Nanobody variants against a Vibrio ishigakensis antitoxin domain protein

The target is the antitoxin Xre/MbcA/ParS-like toxin-binding domain-containing protein from Vibrio ishigakensis.

Target sequence: MQSQLDKSIQILSTWGANASQVEAILTSEFIQSELETRTKHIIAIQECLELLFSEQKRRVEFMAKKNKSALFPTKKPLEIISSGSLHDLEEVHAKVRSMVCI

Starting nanobody, numbered sequentially along the chain: QVQLQESGGGLVQAGGSLRLSCAASGRPLSDYSIGWFRQAPGKEREFVATIYRVGNITYYTDSVKGRFTISRDNAKNTVYLQMNSLKPDDTAVYYCAAESPGGLRLTRPEGYDYWGQGTQVTVSS

The two are predicted to dock like this:
């Protein structure tokens, strides 16, 4: 748990998340099992981005810029997950994963 | 088990600068996220800046971004808050605090287990 939490914080920081966004996504108010689920989603999203884009700059641009695709038509992925909703985090994960060629 | 001691506070004119120090003893600061908080008279303690325990990850409250810089010197076991372009609204007692490795309350005082005694910063107009 501790190393997964630290890795998730590093990923969120790389994507440009501010303190309130990080706290909304990974608050210590969550029970351990939910926090584990959330950190797994964050790490998995970054792993998918690493398969999609060879440069970290492009991964950050994807997460932090408006996306004109049908997958993210109105809000940046980082903005969506910052609602703090587990559903929003899962949905972004699923959408990013759908982009990975199997 | 970590003990924290602030220093560097004082009286300064608006537009001036101060550098606060938070010296730790008992445990390495590298084990902790370290935050600076401040409390003005009649107000609740508020978040100023945090440096996370791993990486060079820092967070700031909006009113101090661009003016304050938090940094850590692990060799001296000390965290610093460089405060530039000070305003009268920055007047407060400043506290440093350490968050135990099990917590994630970057901006919330209740998540910090160890506190210094505070140092007064007064910014005159």
């Amino acid at each position: 748990m501790q190393s997964q939490l630290d890795k998730s914080i590093q990923i969120l920081s790389t994507w440009g998340a501010n303190a309130s966004q990080v706290e909304a996504i990974l608050t210590s108010e969550f029970i351990q099992s939910e926090l584990e689920t959330r950190t797994k989603h964050i790490i998995a999203i970054q792993e998918c981005l690493e398969l999609l884009f060879s440069e970290q700059k492009r991964r950050v641009e994807f997460m932090a810029k408006k996306n004109k695709s049908a997958l993210f038509p109105t809000k940046k992925p980082l903005e969506i997950i910052s609602s703090g909703s587990l559903h929003d985090l899962e949905e972004v994960h699923a959408k990013v994963r759908s982009m990975v060629c199997i | 088990q970590v003990q924290l001691q602030e220093s560097g506070g004082g009286l300064v004119q608006a537009g001036g600068s101060l550098r606060l120090s938070c010296a730790a003893s008992g445990r390495p600061l590298s084990d902790y996220s370290i935050g600076w908080f401040r409390q003005a008279p009649g107000k609740e303690r508020e978040f100023v800046a945090t440096i996370y325990r791993v990486g060079n990850i820092t967070y700031y409250t909006d009113s101090v971004k661009g003016r304050f810089t938090i940094s850590r010197d692990n060799a001296k076991n000390t965290v610093y808050l460089q405060m530039n372009s000070l305003k009268p609204d920055d007047t407060a007692v400043y506290y440093c605090a350490a968050e135990s490795p099990g917590g994630l309350r970057l901006t919330r005082p209740e998540g910090y287990d160890y506190w210094g005694q505070g140092t007064q910063v007064t910014v005159s107009s």

All structures here are computed, and each change in binding is a model's prediction rather than a measurement.

Variant 1 makes L29I in CDR1 and L104V and E110S in CDR3, and computed binding goes up. The smaller Val104 keeps leucine's hydrophobic contacts with target Leu5, Ile9 and Leu26, while binder Leu106 picks up target Ala19. Binder positions 29 and 110 make no lasting contact before or after, so the interface explains little of the gain. This variant becomes the baseline.

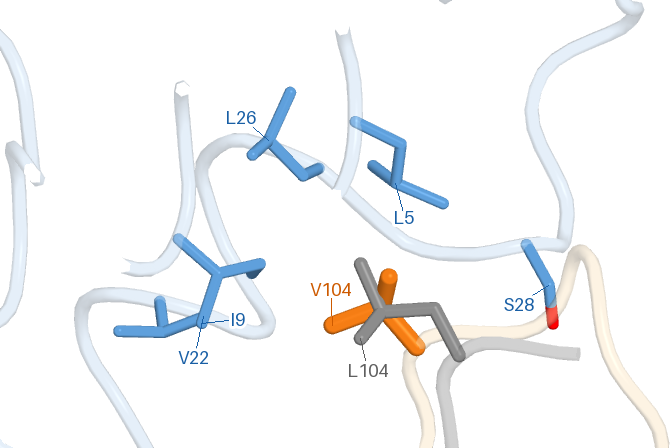
L104V beside target Leu5, Ile9 and Leu26, with the old side chain gray, the new one orange and target residues blue. Here and below, any dashes link polar atoms that lie close in one sampled model; the description keeps to bonds found in a majority of the models.

Variant 2 combines R53Y and I57Q in CDR2 with R108H in CDR3. Computed binding falls sharply, and no reliable complex is predicted. Tyrosine cannot replace Arg53's salt bridge to target Asp6, and glutamine is more polar than Ile57, which lies against target Ile9, Gln10 and Ser13. These seem likelier causes than the change at binder Arg108, which only grazes the target.

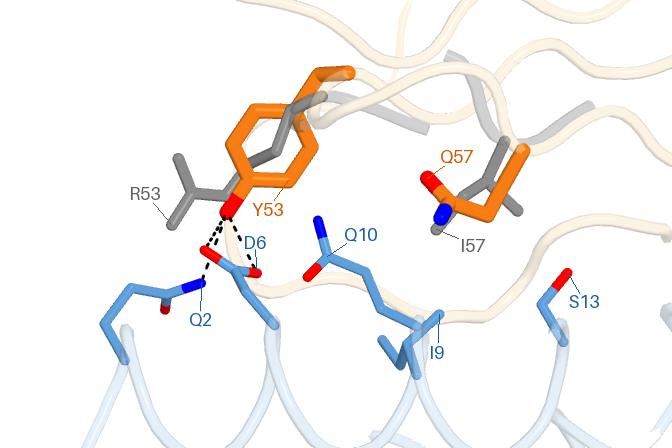
I57Q and R53Y near target Gln2, Asp6, Ile9, Gln10 and Ser13.

With Y52F and I57K in CDR2 and T107I in CDR3, variant 3 sends computed binding far down. Its placement is uncertain, but it removes the hydroxyls through which binder Tyr52 and Thr107 can hydrogen-bond to target Asp6 and Glu23. It also puts a charge where Ile57 meets the nonpolar target Ile9.

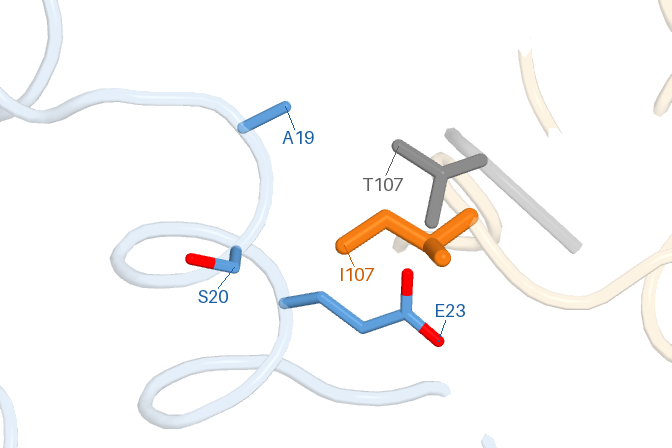
T107I beside target Ala19, Ser20 and Glu23.

Variant 4 carries R53S, G103N and V104R, and computed binding drops steeply. Serine gives up the salt bridge to target Asp6, asparagine restricts a flexible CDR3 glycine, and arginine replaces a small side chain facing target Leu5, Ile9 and Leu26. With no dependable pose, these effects cannot be separated.

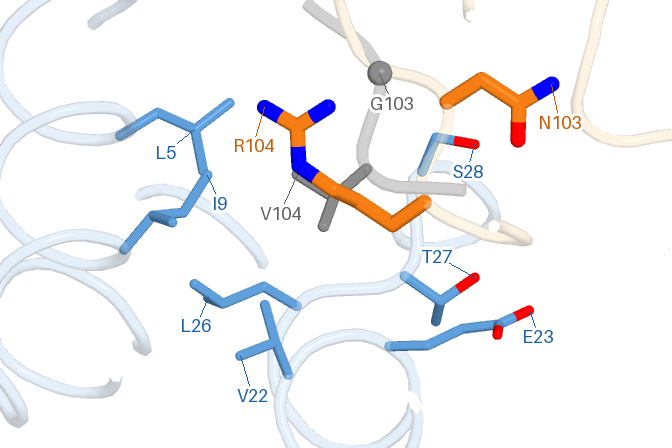
V104R and G103N near target Leu5, Ile9, Leu26 and Ser28.

For variant 5, Y52R and Y59F in CDR2 plus T107M, computed binding goes down. Arg52 loses tyrosine's hydrogen bond to target Asp6 and only brushes Ile9. Met107 spreads over target Ala19 and Ser20 but lacks threonine's hydrogen bonds to Glu23. Phe59 keeps target Asn18, Ala19 and Val22 and adds Ile9 and Ser13. Binder Arg108 gains a salt bridge to target Glu23, while Arg105 loses its own to Glu29. The wider packing apparently does not repay the lost polar contacts.

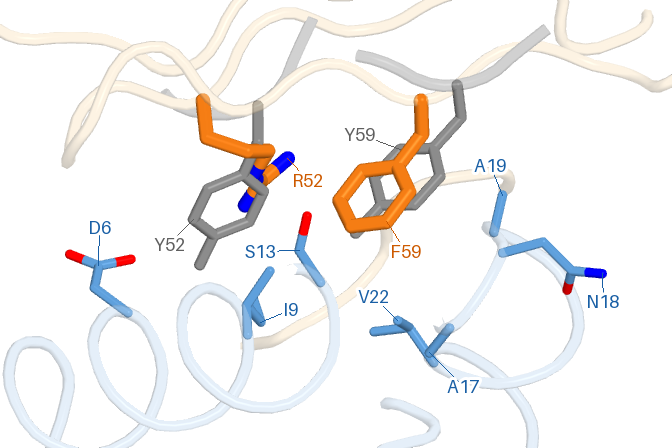
Y59F and Y52R near target Asp6, Ile9, Asn18, Ala19 and Val22.

Variant 6 changes CDR3 with G102L, G103S and D113A, and computed binding declines. Leu102 only skims target Leu5, Ser103 skims target Ser28 as glycine did, and position 113 stays off the interface. Binder Leu106 loses target Ala19. The contacts say little, though replacing adjacent glycines may restrict the loop's shape.

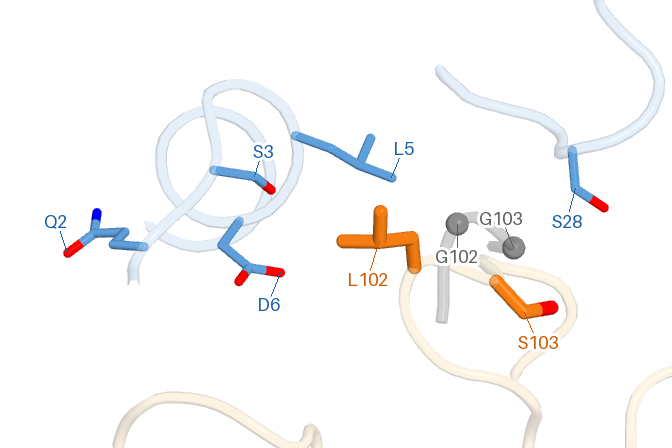
G102L and G103S near target Gln2, Leu5 and Ser28.

Y59F, P101I and T107R make up variant 7, whose computed binding is much lower. No credible pose emerges. Phe59 still packed well in variant 5, so suspicion falls more on losing the rigid CDR3 Pro101, which lightly touches target Gln2, or on replacing Thr107 and its hydrogen bonding to target Glu23.

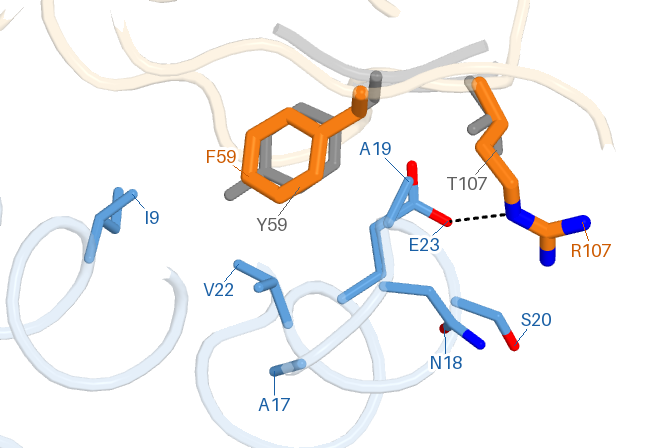
Y59F and T107R near target Asn18, Ala19, Val22 and Glu23.

Variant 8 introduces Y59W, R105G and T107Y. Computed binding goes down. Trp59 adds target Ile9 and a hydrogen bond to the Ala17 backbone, and Tyr107 covers target Ala19, Ser20 and Glu23. However, Gly105 forfeits arginine's hydrogen bond to target Ser28 and salt bridge to Glu29, and binder positions 106 and 107 stop hydrogen-bonding to target Glu23. A new salt bridge there from binder Arg108 seems insufficient compensation.

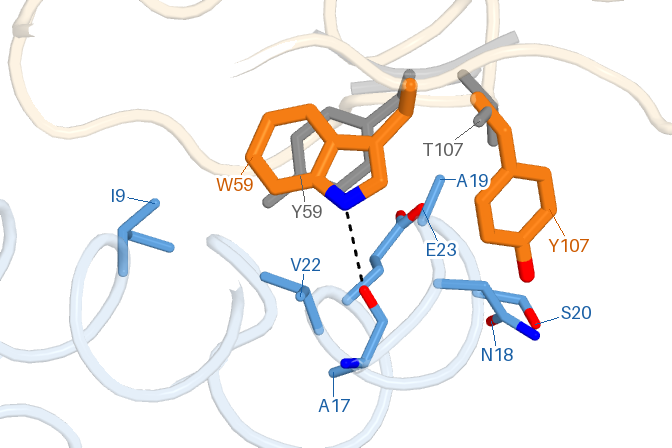
Y59W and T107Y near target Ala17, Ala19, Ser20 and Glu23.

In variant 9, Y52F, G103D and R105K cut computed binding heavily. Phe52 still rests on target Asp6 and Ile9, without the hydrogen bond. Lys105 touches target Ser28 but reproduces neither of arginine's polar contacts, and Asp103 brings negative charge near an already acidic surface. The nanobody shifts, losing hydrophobic contacts with target Ile9, Val22 and Leu26. Chemically similar replacements can thus miss the specific bonds of the original.

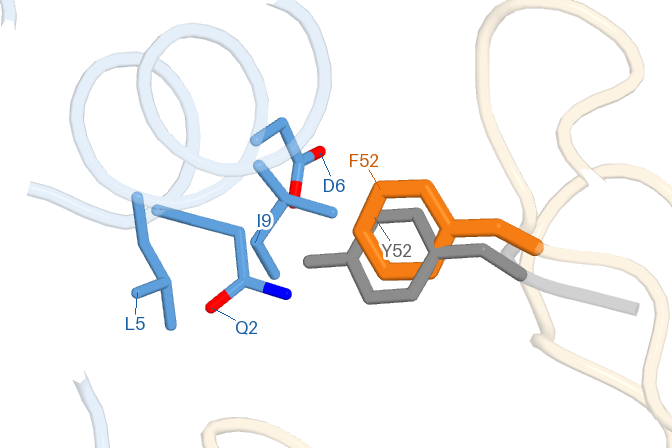
Y52F beside target Asp6 and Ile9.

Variant 10 has R53N, R105D and L106E, and computed binding plunges. The model cannot place it with confidence. Charge is a plausible reason: the arginines paired with target Asp6 and Glu29 are gone, and new carboxylates would lie near target Glu23 and Glu29. Glutamate also suits target Ala19 and Val22 less well than Leu106 does.

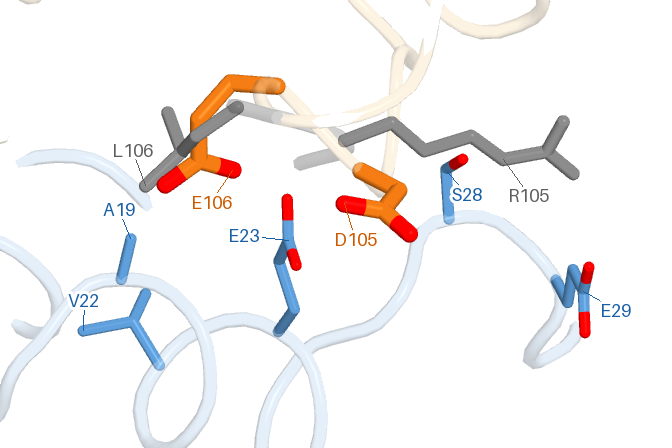
R105D and L106E, overlaid on the baseline pose, near target Val22, Glu23 and Glu29.

Variant 11 tests Y52L, I57L and G102E, with a large fall in computed binding. Leu52 loses target Asp6 and hardly reaches Ile9. Leu57 keeps only target Ser13, and binder Tyr59 loses target Val22. Glu102 makes just glancing contacts. CDR3 gains bonds to target Ser28 and Glu29, but these apparently cannot offset the loosened CDR2, where shape seems to matter as well as hydrophobicity.

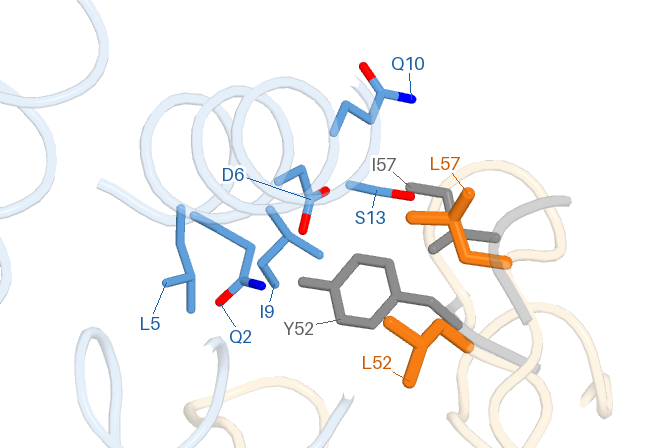
I57L and Y52L near target Asp6, Ile9, Gln10 and Ser13.

Under Y59L, P101H and R105Y, variant 12 goes far down in computed binding. There is no trustworthy pose to inspect. The substitutions remove the binder's ring over target Asn18, Ala19 and Val22, its CDR3 proline and the charge paired with target Glu29, any of which could matter.

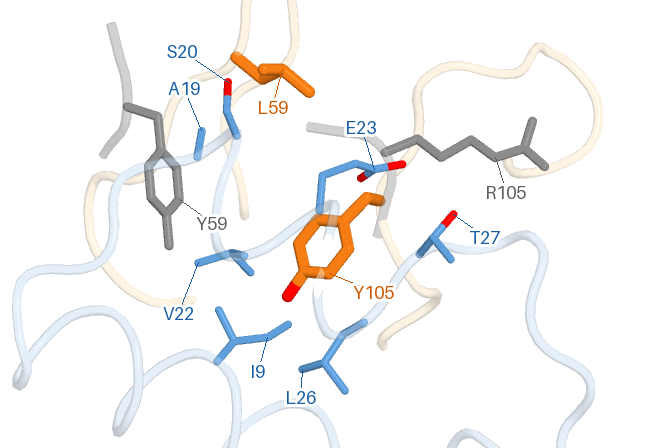
R105Y and Y59L near target Ala19, Val22 and Glu23.

Variant 13 brings E99L, G102L and D113A into CDR3, and computed binding goes up. Leu102 settles against target Met1, Gln2 and Leu5, a patch that glycine scarcely reached. Binder Arg105 and Arg108 now lie against target Glu23, although Arg105 loses its hydrogen bond to target Ser28 and Val104 loses target Ile9. Positions 99 and 113 stay off the interface. Variant 6 shares G102L and D113A, so the difference lies in adding E99L, keeping Gly103, or both, perhaps through loop shape or reduced negative charge. This is the new baseline.

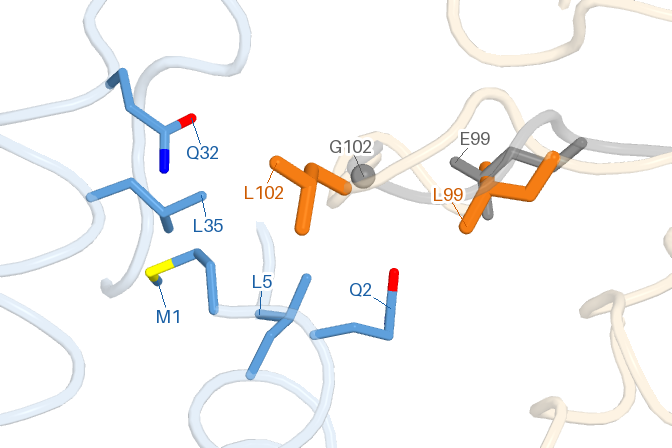
G102L and E99L with target Met1, Gln2 and Leu5.

Variant 14 applies Y52F, R105K and L106D. Computed binding sinks a long way, leaving no convincing pose. The hydroxyl that bonds to target Asp6 is gone again, and lysine replaces an arginine that now forms a salt bridge with target Glu23. Binder Leu106 makes only light contact in this baseline, but aspartate there may be repelled by the same glutamate.

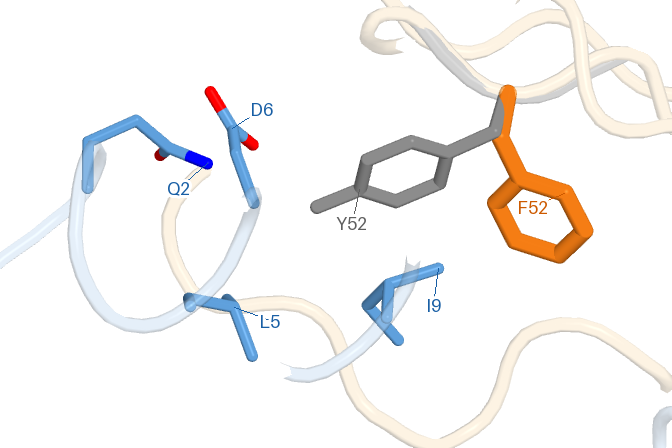
Y52F, overlaid on the baseline pose, beside target Asp6 and Ile9.

L102A, G103I and G111N, all in CDR3, give variant 15 a steep decrease in computed binding. Ala102 is too short to keep leucine's packing on target Met1, Gln2 and Leu5. Ile103 presses on target Ser28, which Asn111 also brushes. Other CDR3 contacts are traded, and binder Ile57 loses target Ile9. The smaller residue at 102 and the lost glycine flexibility are both plausible costs.

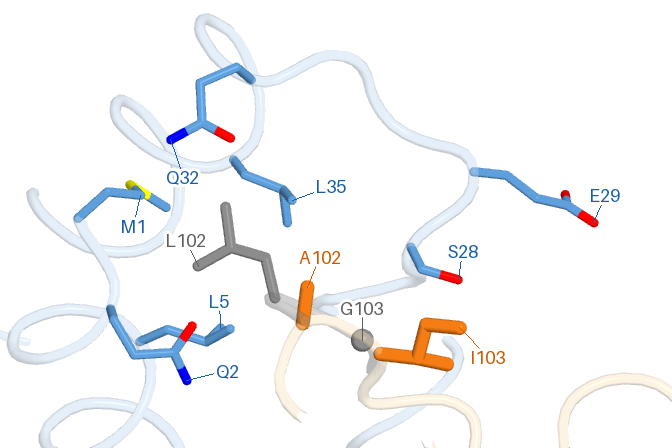
L102A and G103I near target Met1, Gln2, Leu5 and Ser28.

Variant 16 contains Y52H, L102E and G103A, and computed binding goes down markedly. Its pose is unresolved. Histidine may be too short to reach target Asp6 as tyrosine does, glutamate puts a charge by the nonpolar target Met1 and Leu5, and alanine again replaces binder Gly103.

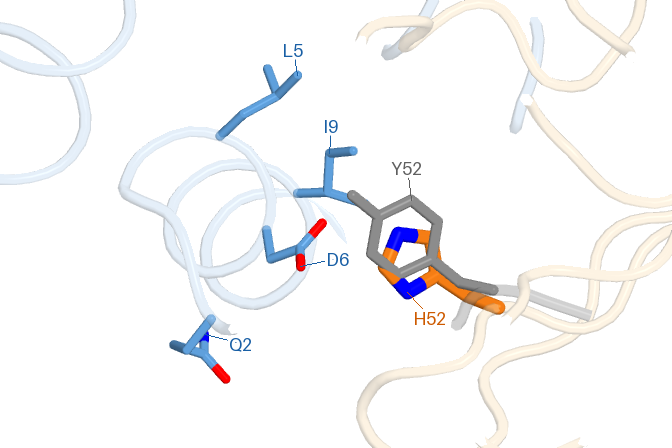
Y52H beside target Asp6 and Ile9.

With V104R, T107H and R108K, variant 17 raises computed binding. Arg104 keeps valine's contacts with target Leu5 and Leu26, extends to Leu35 and hydrogen-bonds to the Thr27 backbone. Its long chain can serve as a hydrophobic surface while its tip makes a polar bond. His107 packs against target Ala19, Ser20 and Glu23, where threonine had retained only slight contact, and Lys108 preserves the salt bridge to target Glu23. V104R also appears in variant 4, so that decline may reflect its companion substitutions or the earlier loop. All three substitutions enter the baseline.

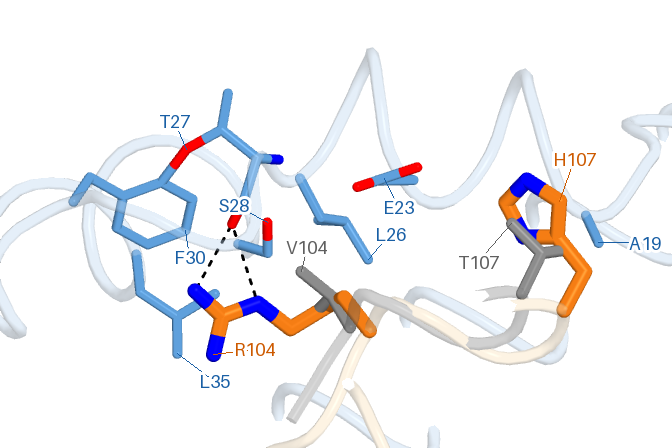
V104R and T107H near target Ala19, Glu23, Leu26, Thr27 and Leu35.

Variant 18 alters CDR2 with Y52K, R53I and Y59S, and computed binding tumbles. No pose is predicted reliably. The binder gives up Tyr52's hydrogen bond and Arg53's salt bridge to target Asp6, along with the ring over target Asn18 and Ala19. Lysine's positive charge apparently cannot make up for them.

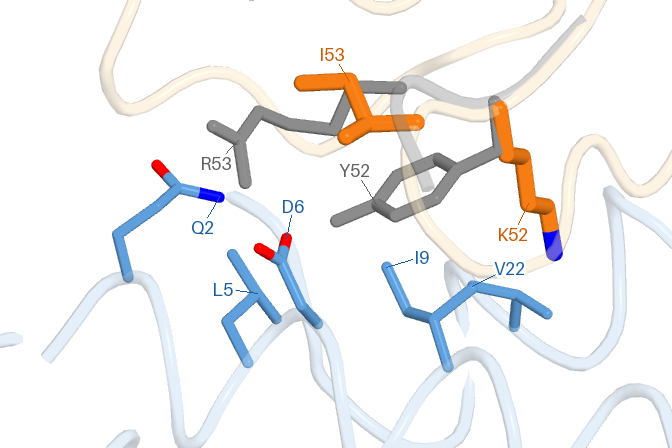
Y52K and R53I, overlaid on the baseline pose, near target Gln2, Asp6 and Ile9.

Variant 19 uses Y52R, I57V and L102A. Computed binding is far lower, again without a settled pose. Arg52 did not engage target Asp6 in variant 5, and the shorter Val57 and Ala102 would probably thin the packing on target Gln10 and Ser13 and on Met1 and Leu5, respectively.

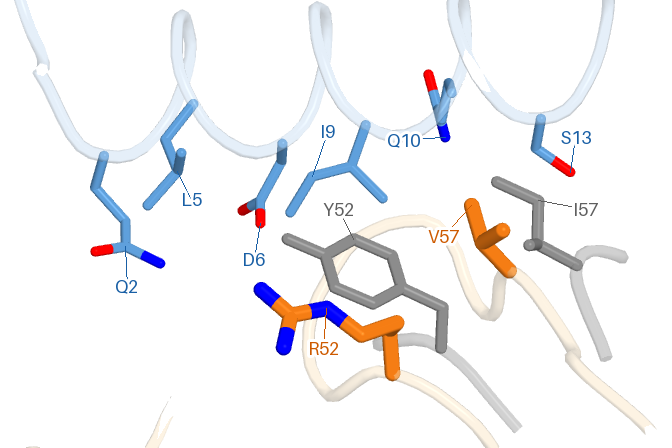
Y52R and I57V near target Asp6, Ile9, Gln10 and Ser13.

Variant 17 is the best design overall, with a confidently modelled interface and computed binding far above the start. It carries L29I, E99L, G102L, L104R, T107H, R108K, E110S and D113A.

Final sequence: QVQLQESGGGLVQAGGSLRLSCAASGRPISDYSIGWFRQAPGKEREFVATIYRVGNITYYTDSVKGRFTISRDNAKNTVYLQMNSLKPDDTAVYYCAALSPLGRRLHKPSGYAYWGQGTQVTVSS

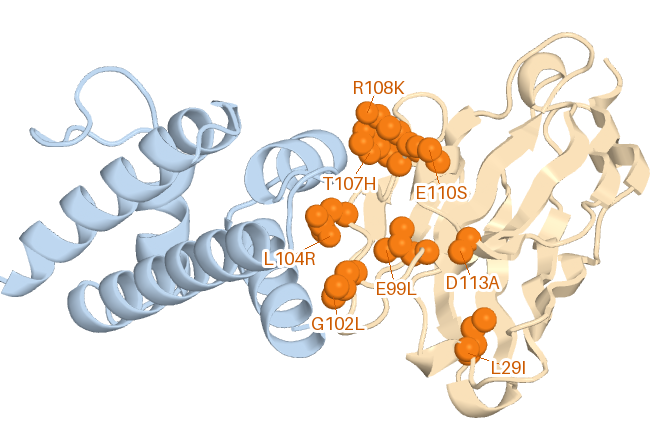
The final complex, with the target pale blue, the binder pale orange and side chains that differ from the start as orange spheres.

The predictions favor keeping CDR2 intact against the target's N-terminal helix. Binder Tyr52 supplies a ring and a hydroxyl for target Ile9 and Asp6, and Arg53 adds a salt bridge to Asp6. Binder Val54 and Ile57 provide branched packing along that helix, and Tyr59 covers target Asn18 and Ala19.

In CDR3, they favor leucine at 102 for target Met1 and Leu5, next to a glycine at 103. Position 104 needs aliphatic surface for target Leu5 and Leu26, which arginine provides along with a backbone hydrogen bond. Binder Arg105, His107 and Lys108 surround target Glu23 with polar and positive groups, and Arg105 also bonds to target Ser28.

The predictions argue against adding acidic residues to CDR3, shrinking Leu102, or replacing Tyr52, Arg53, Gly103 or Arg105, even with similar residues. Every variant changes several positions together, so these preferences are inferred from recurring patterns, and no single substitution is tested alone.